# Fitting a minibinder to a RadC family protein

An arginine stands out on one helical surface of the target, a RadC family protein from Bacillota. It is a long, positively charged side chain in a neighborhood rich in leucines. The binder is a 67-residue miniprotein.

Target sequence: MAKRISIYQVKLEKVKSFHYGYDEKQIKMPRDVADIFRHYFETFCSTDRENFIVMFLNTKNRIVGVSTVHVGSLDSSIVHPREVYTEALLHKAASIIVCHNHPSGDVSPSREDVAVTRNLQQAGELLGISVLDHIILGENTYYSLKERGDM

Starting binder: DRDVRALFARVLLGGIDLDDERNLRAFAERASQFPGDTERIDQLADIFFSPETVRRFRRARRAIESQ

Computed backbone of the complex, before any changes:
């Protein structure tokens, strides 16, 4: 009896879009990146949970996509490089910026936040896709791991 | 680099099932074309593939390199 052989393809599906005025130069400034992430977070995310968000950029620092990769506590075993970089490859991203929120409002990075960042950096270096920053969102403030020397 | 990125993108995005021995062999043949990147490719394989797939990949690549 013949057996079923299934053929699959992986594609991006655009869920929603939003308009946001930004200059590609602003992507180099942590405050401006944090403002974009906050707009996304407040508009599309569950604000009472931790959300891990990835912004995908091309070689000209244009944002080609933003995705919520994980909802819940961060852990390097949960936020795995494979899921992040599979989507980055689909976007043909040259670089990424990652973000998560602390529902407590305290933006101090945990040990797990730093570990996740390091794991993503290692995979990114091997793939040639740079991790430019990790932004932590609090109530009305942010913490940039890059700016503070934690990455 | 771009060539190593394309190697993994083809598998990850193209729906290529590495449990299929023909697909695994083709991937290993393509990987052998980047001899200066062997360590980088091994590290990426450890990140993206199961331990069994990694073992099969490394065996296939060594067989190809011994030809």
């Amino acid at each position: 009896m013949a057996k079923r052989i299934s053929i699959y393809q992986v594609k991006l599906e655009k869920v929603k879009s939003f308009h946001y005025g930004y200059d590609e130069k602003q992507i180099k400034m942590p405050r401006d990146v944090a403002d974009i992430f906050r707009h996304y977070f407040e508009t599309f995310c569950s604000t009472d949970r931790e959300n891990f968000i990835v912004m995908f950029l091309n070689t000209k620092n244009r944002i080609v996509g933003v995705s919520t990769v994980h909802v819940g506590s961060l852990d390097s075993s949960i936020v795995h490089p494979r899921e992040v970089y599979t989507e980055a490859l689909l976007h043909k991203a040259a670089s990424i910026i990652v973000c998560h929120n602390h529902p407590s409002g305290d933006v101090s990075p945990s040990r797990e936040d730093v570990a996740v960042t390091r794991n993503l950096q290692q995979a990114g270096e091997l793939l040639g896709i740079s991790v430019l920053d990790h932004i932590i969102l609090g109530e009305n403030t942010y913490y940039s791991l890059k700016e503070r020397g934690d990455m | 680099d771009r060539d190593v990125r394309a190697l993994f993108a083809r598998v990850l995005l193209g729906g290529i099932d590495l449990d299929d021995e023909r697909n695994l062999r083709a991937f290993a043949e393509r990987a052998s074309q980047f001899p200066g990147d062997t360590e980088r490719i091994d590290q990426l394989a450890d990140i993206f593939f199961s331990p069994e797939t990694v073992r099969r990949f490394r065996r296939a690549r060594r067989a190809i390199e011994s030809q």

All structures and outcomes here are computed rather than measured, so any effect on binding could be mistaken. Each candidate carries edits to the template, the best binder so far, and is compared with it. The first template is the starting binder, which has no reliable placement on the target.

## The binder's first and third helices

Does Arg5His disrupt the binder's association with the target?

Yes, association is predicted to suffer. The edit swaps a long, charged side chain in helix 1 for a shorter, mostly neutral ring. Neither version docks convincingly, so no contact explains the loss, and the template stays.

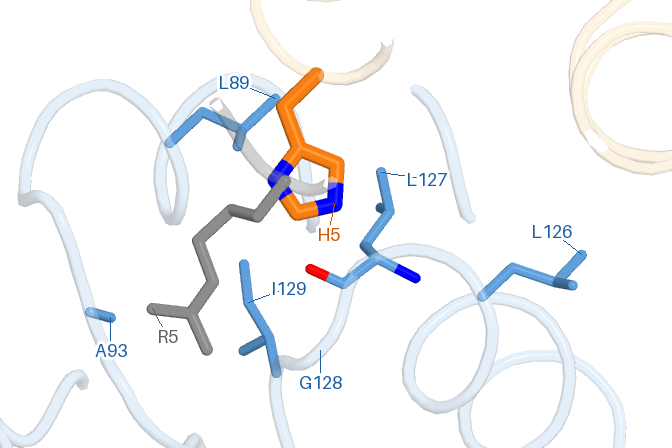
Arg5His near target Leu89, Leu126 and Leu127, with the old side chain gray, the new one orange and target residues blue. Dashes in these pictures mark polar contacts in a single prediction; the text goes by what most predictions agree on, which may be fewer bonds.

What does Asp1Trp + Ile47Tyr do to binding?

It is predicted to weaken binding. Large aromatic groups replace an acid at the binder's tip and a branched hydrocarbon in helix 3. The placement remains uncertain, and neither edit is kept.

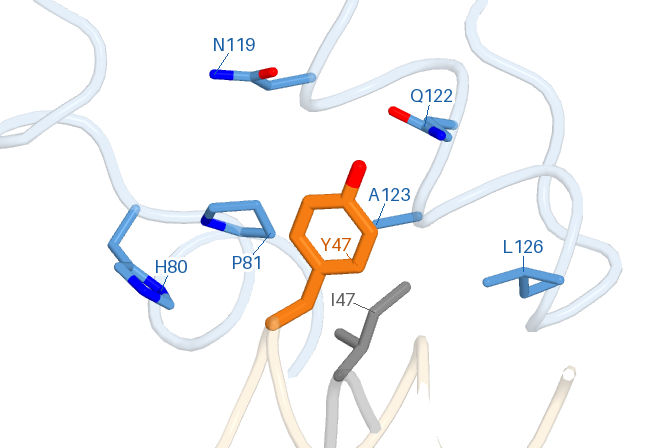
Ile47Tyr with target Pro81, Gln122, Ala123 and Leu126.

Is Arg5Phe + Gln43Glu + Phe48Leu harmful or helpful?

Harmful, by prediction. Helix 1 loses a positive charge, while helix 3 gains a negative one and trades a ring for leucine. With no dependable interface to inspect, the loss cannot be assigned to any one edit. The template is unchanged.

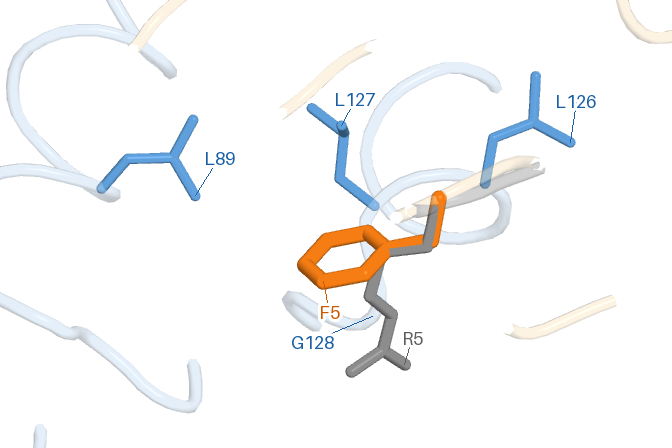
Arg5Phe near target Leu89, Leu126 and Leu127, with the old binder laid onto the new pose.

Does Leu13Gln + Phe48Trp disrupt association?

Yes, the computed association is poorer. A nonpolar position in helix 1 turns polar, and the ring in helix 3 grows larger. The binder still finds no settled position, and both edits are dropped.

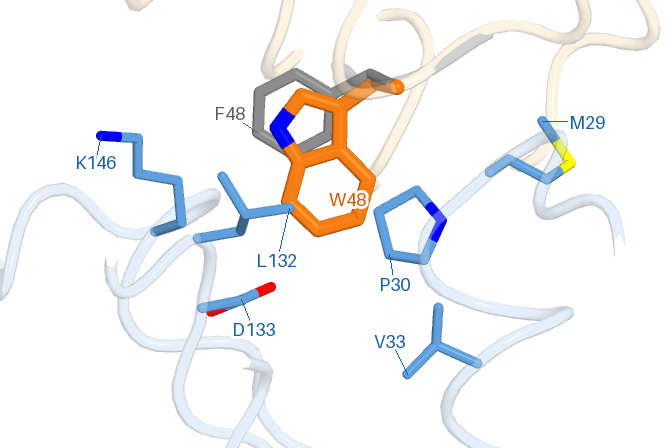
Phe48Trp near target Met29, Pro30 and Val33, with the old binder superposed on the new pose.

What does Arg5Gly + Leu12Phe do to binding?

Binding is expected to weaken. Both edits lie in helix 1. Glycine tends to loosen a helix and phenylalanine needs more room than leucine, but without a trustworthy pose these are only possible causes. The template stands.

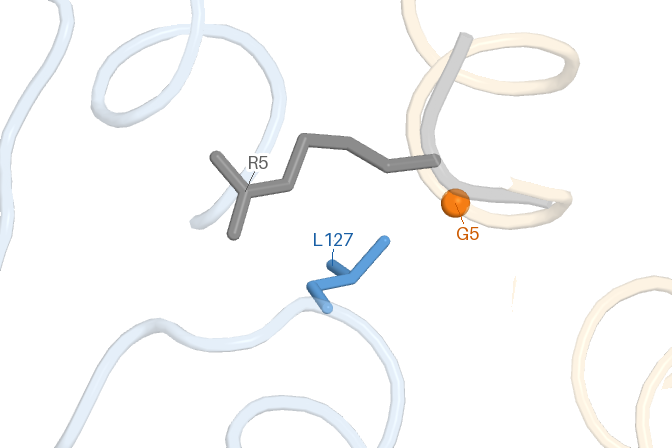
Arg5Gly near target Leu127, with the old binder overlaid on the new pose.

Is Asp1Glu + Arg5His + Leu44Pro harmful or helpful?

Harmful, the modelling suggests. Histidine has already fared poorly at position 5, and proline within helix 3 removes a backbone hydrogen-bond donor, which may distort the helix. No reliable contacts are available to test that idea, and the candidate is discarded.

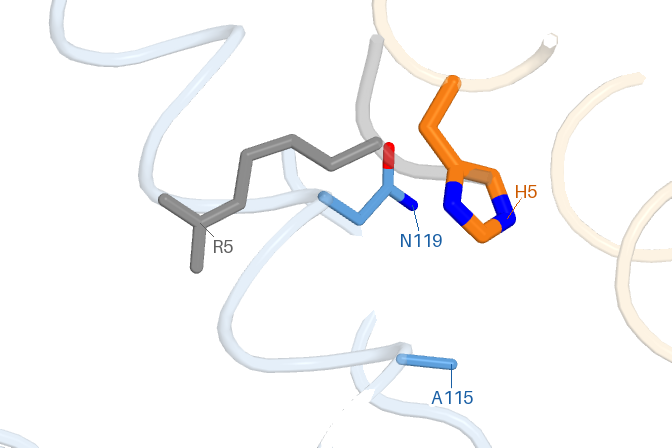
Arg5His near target Ala115 and Asn119, with the old binder laid onto the new pose.

Does Arg5Leu + Ala9Ser + Leu13Met disrupt association?

Yes, according to the prediction. Along one face of helix 1, the edits remove a charge, add a hydroxyl and introduce a more flexible nonpolar chain. Docking stays ambiguous, leaving the cause unclear, and the starting binder remains the template.

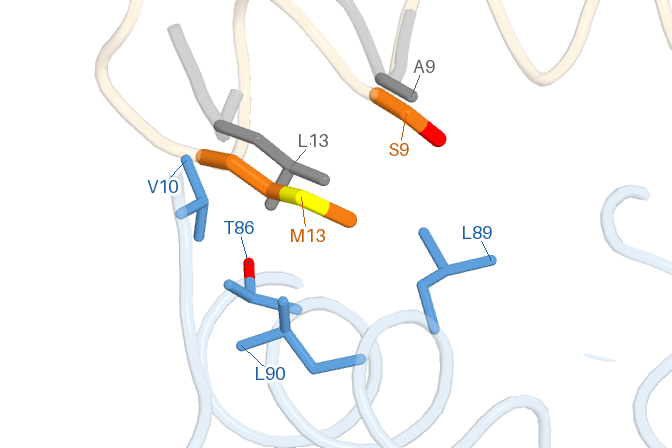
Leu13Met and Ala9Ser near target Val10, Thr86, Leu89 and Leu90, with the old binder superposed on the new pose.

## Around binder position 48

What does Asp1Ser + Thr38Lys + Phe48Leu do to binding?

It strengthens predicted binding, and the binder takes a well-defined position for the first time. Leu48, in helix 3, rests against the target's Pro81 and Arg82. Ser1 grazes target Leu126, while Lys38 makes no lasting contact with the target.

Leucine may fit the proline ring and the hydrocarbon stem of the arginine better than a rigid aromatic ring does. Yet Phe48Leu also appeared in an earlier losing candidate, so it is not sufficient in every setting, and no single edit can take the credit. All three enter the template.

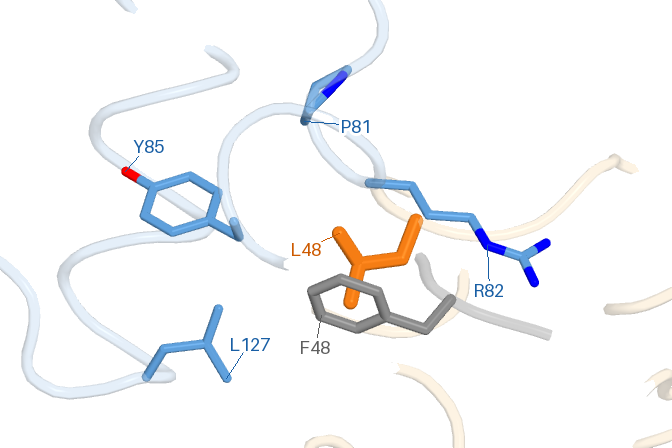
Phe48Leu with target Pro81, Arg82, Tyr85 and Leu127.

Is Val4Thr + Ile47Leu + Leu48Phe harmful or helpful?

Very harmful, by prediction. In the template, Val4 of helix 1 brushes target Leu126, Ile47 nestles against target Pro81, Gln122 and Ala123, and Leu48 covers target Pro81 and Arg82. After the edits, the binder has no reliable placement.

Positions 47 and 48 both remain hydrophobic, which suggests that shape matters here, although the new hydroxyl at position 4 could also contribute. The template is retained.

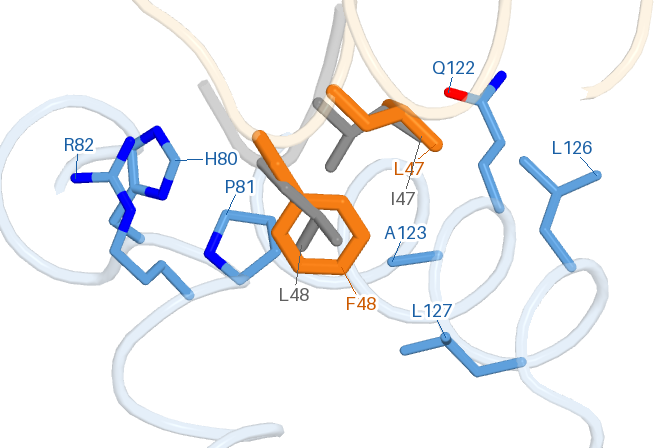
Leu48Phe and Ile47Leu with target Pro81, Arg82, Gln122 and Ala123.

## Around binder position 43

Does Arg10Pro + Gln43Arg disrupt association?

No, association is predicted to improve. Position 10, in helix 1, has no consistent target contact as either arginine or proline. Position 43, in helix 3, only skims target Leu126 as either glutamine or arginine.

These contacts do not explain the gain, and the result is no general endorsement of proline in helices. Both edits are carried forward.

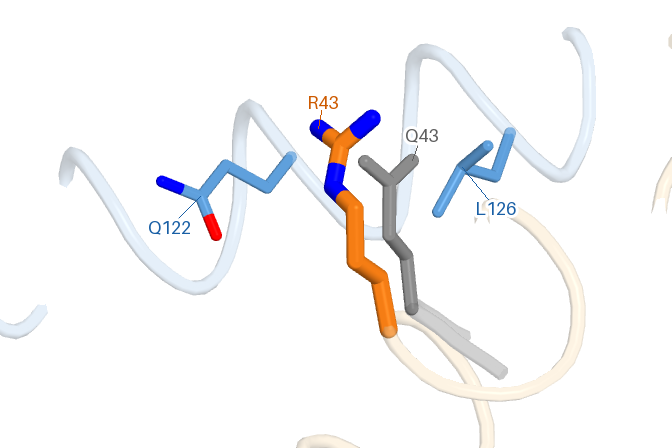
Gln43Arg with target Gln122 and Leu126.

What does Arg43Leu do to binding?

It weakens binding in the model. Leu43 presses against target Leu126 more fully than Arg43 does, so the added nonpolar contact brings no net benefit. Perhaps this position is exposed enough to prefer arginine, whose stem can touch the leucine while its charged tip stays in water. Arg43 remains in the template.

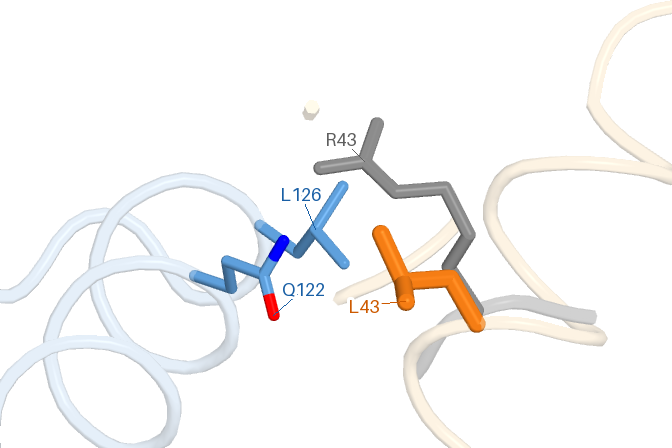
Arg43Leu with target Gln122 and Leu126.

## The inward face of helix 1

Is Leu12Ile + Leu48Ser harmful or helpful?

Strongly harmful, the computation indicates. The template's Leu12 lies against target Arg82 and Leu89, and its Leu48 against target Pro81 and Arg82. The candidate loses that defined arrangement.

Isoleucine branches closer to the backbone than leucine, and serine is too small and polar to replace leucine's packing surface. Either could unsettle the fit around the target's arginine, and neither is adopted.

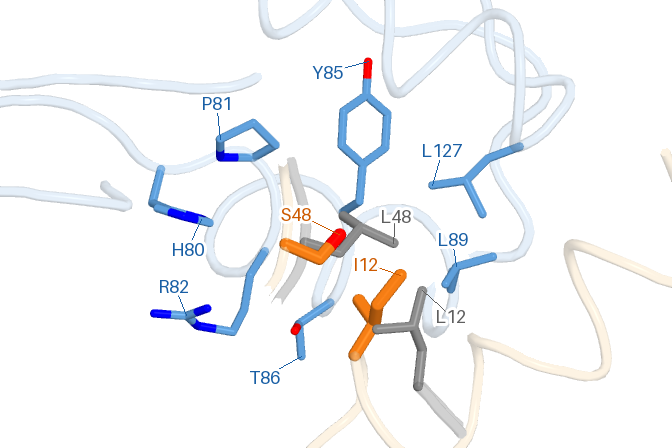
Leu12Ile and Leu48Ser with target Pro81, Arg82, Thr86 and Leu89.

Does Ser1Val + Leu12Val disrupt association?

Yes, the predicted disruption is severe. Before the edits, Ser1 lightly touches target Glu125 and Leu126, and Leu12 spans target Arg82 and Leu89. Afterward, no dependable pose remains.

Valine is shorter than leucine and less comfortable in a helix, so it may fail to fill the space at position 12. The edit at the tip could share the blame. The template is kept.

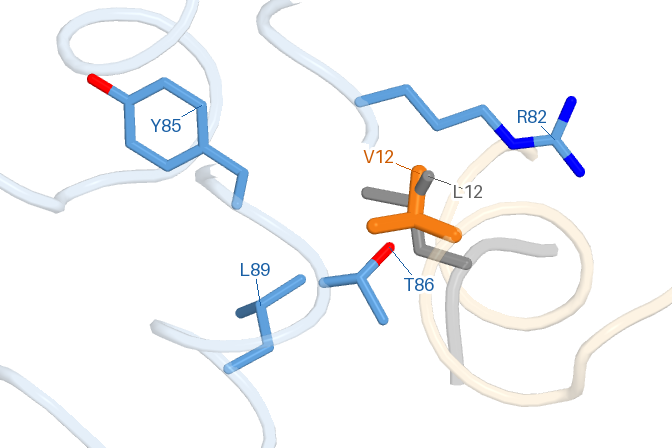
Leu12Val with target Arg82, Tyr85, Thr86 and Leu89.

What does Arg5Tyr do to binding?

It sharply weakens predicted binding. Arg5 lies along target Leu127 and hydrogen-bonds to that residue's backbone. Tyr5 gives up both interactions and leans on target Leu89 instead.

Arginine's flexible stem and hydrogen-bonding tip seem well suited to a spot where a nonpolar side chain adjoins an accessible backbone. The earlier losses with histidine, phenylalanine, glycine and leucine are consistent with this, though those candidates lacked reliable poses and most carried other edits. Arg5 stays.

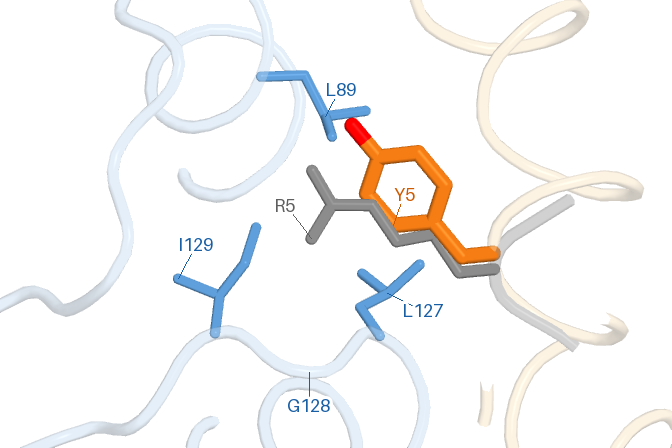
Arg5Tyr with target Leu89, Leu127, Gly128 and Ile129.

## Binder positions facing the target's Arg82

Is Phe49Tyr harmful or helpful?

Very helpful, by prediction. In the loop after helix 3, Phe49 makes only glancing contact with target Arg82, whereas Tyr49 settles against it. Elsewhere, the backbone of binder Leu48 gains a hydrogen bond to Arg82, and binder Ala9 now meets target Leu89.

Tyrosine's electron-rich ring and polar hydroxyl make it a good neighbor for arginine. No hydrogen bond from the hydroxyl to the target is evident, so the gain may come from a closer seating of the whole binder. This single edit joins the template.

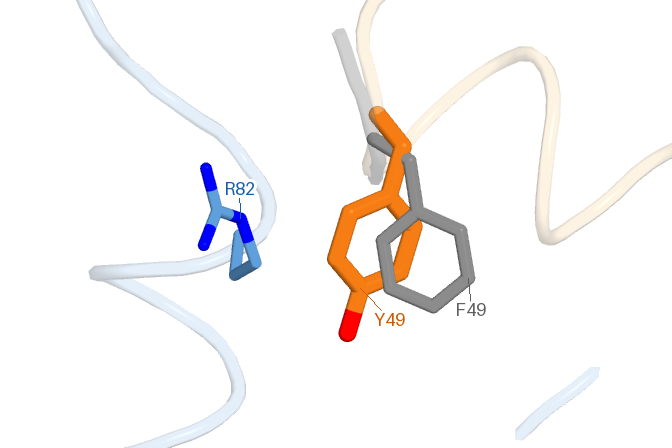
Phe49Tyr with target Arg82.

Does Leu12Gln disrupt association?

Yes, the model predicts a large loss. Leu12 now sits against target Arg82, Thr86 and Leu89, and with glutamine in its place the binder no longer docks convincingly.

Glutamine is similar in size, but its amide is costly to bury without hydrogen-bond partners. Candidates carrying phenylalanine, isoleucine or valine here also lost, each alongside another edit, so the position probably needs leucine's shape as well as its nonpolar character. The template keeps Leu12.

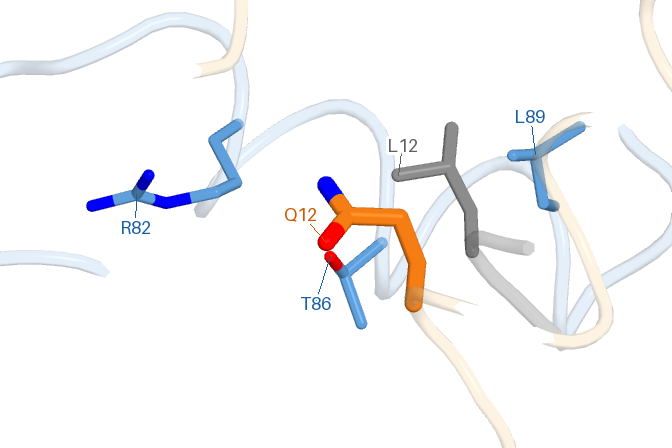
Leu12Gln with target Arg82, Thr86 and Leu89.

## The whole interface

The best design is the candidate that introduced Phe49Tyr. It carries Asp1Ser + Arg10Pro + Thr38Lys + Gln43Arg + Phe48Leu + Phe49Tyr, has a confidently modelled interface, and is predicted to bind far better than the starting binder.

Final binder: SRDVRALFAPVLLGGIDLDDERNLRAFAERASQFPGDKERIDRLADILYSPETVRRFRRARRAIESQ

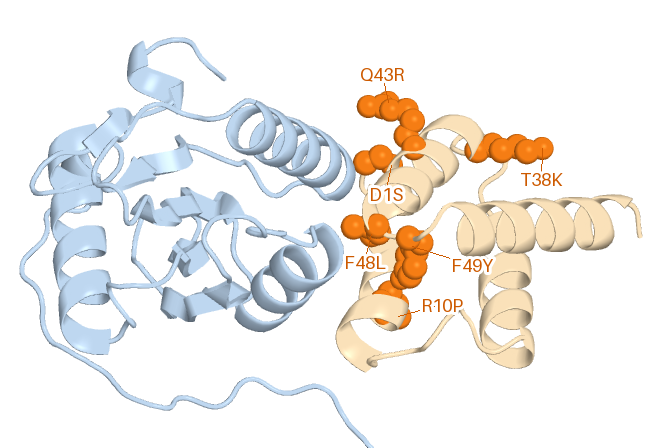
The final complex, with the target pale blue, the binder pale orange and side chains that differ from the start as orange spheres.

The predictions favor a binder that surrounds the target's Arg82. Leucines at binder positions 12 and 48 supply nonpolar packing, the backbone at 48 supplies a hydrogen bond, and tyrosine at 49 is clearly preferred over phenylalanine.

They also favor covering the target's leucines. In binder helix 1, Ala9, Leu12 and Leu13 meet target Leu89, with Leu13 reaching Leu90 too. In helix 3, Leu44 covers target Ala123, Leu126 and Leu127, while Ile47 fits against target Pro81, Gln122 and Ala123. Binder Arg40 and Arg43 lie on target Leu126. Polar contacts anchor the same region: binder Arg5 bonds to the backbone of target Leu127, and binder Ser1 pairs backbone to backbone with target Leu126.

The clearest things to avoid, each tested alone, are glutamine at position 12, tyrosine or histidine in place of Arg5, and leucine at 43. Combined edits also argue, less firmly, against reshaping positions 12 and 47 or putting an aromatic or small polar residue at 48. Overall, the predictions favor well-fitted aliphatic side chains in the core, tyrosine beside the target's arginine, and long, charged side chains at the edge.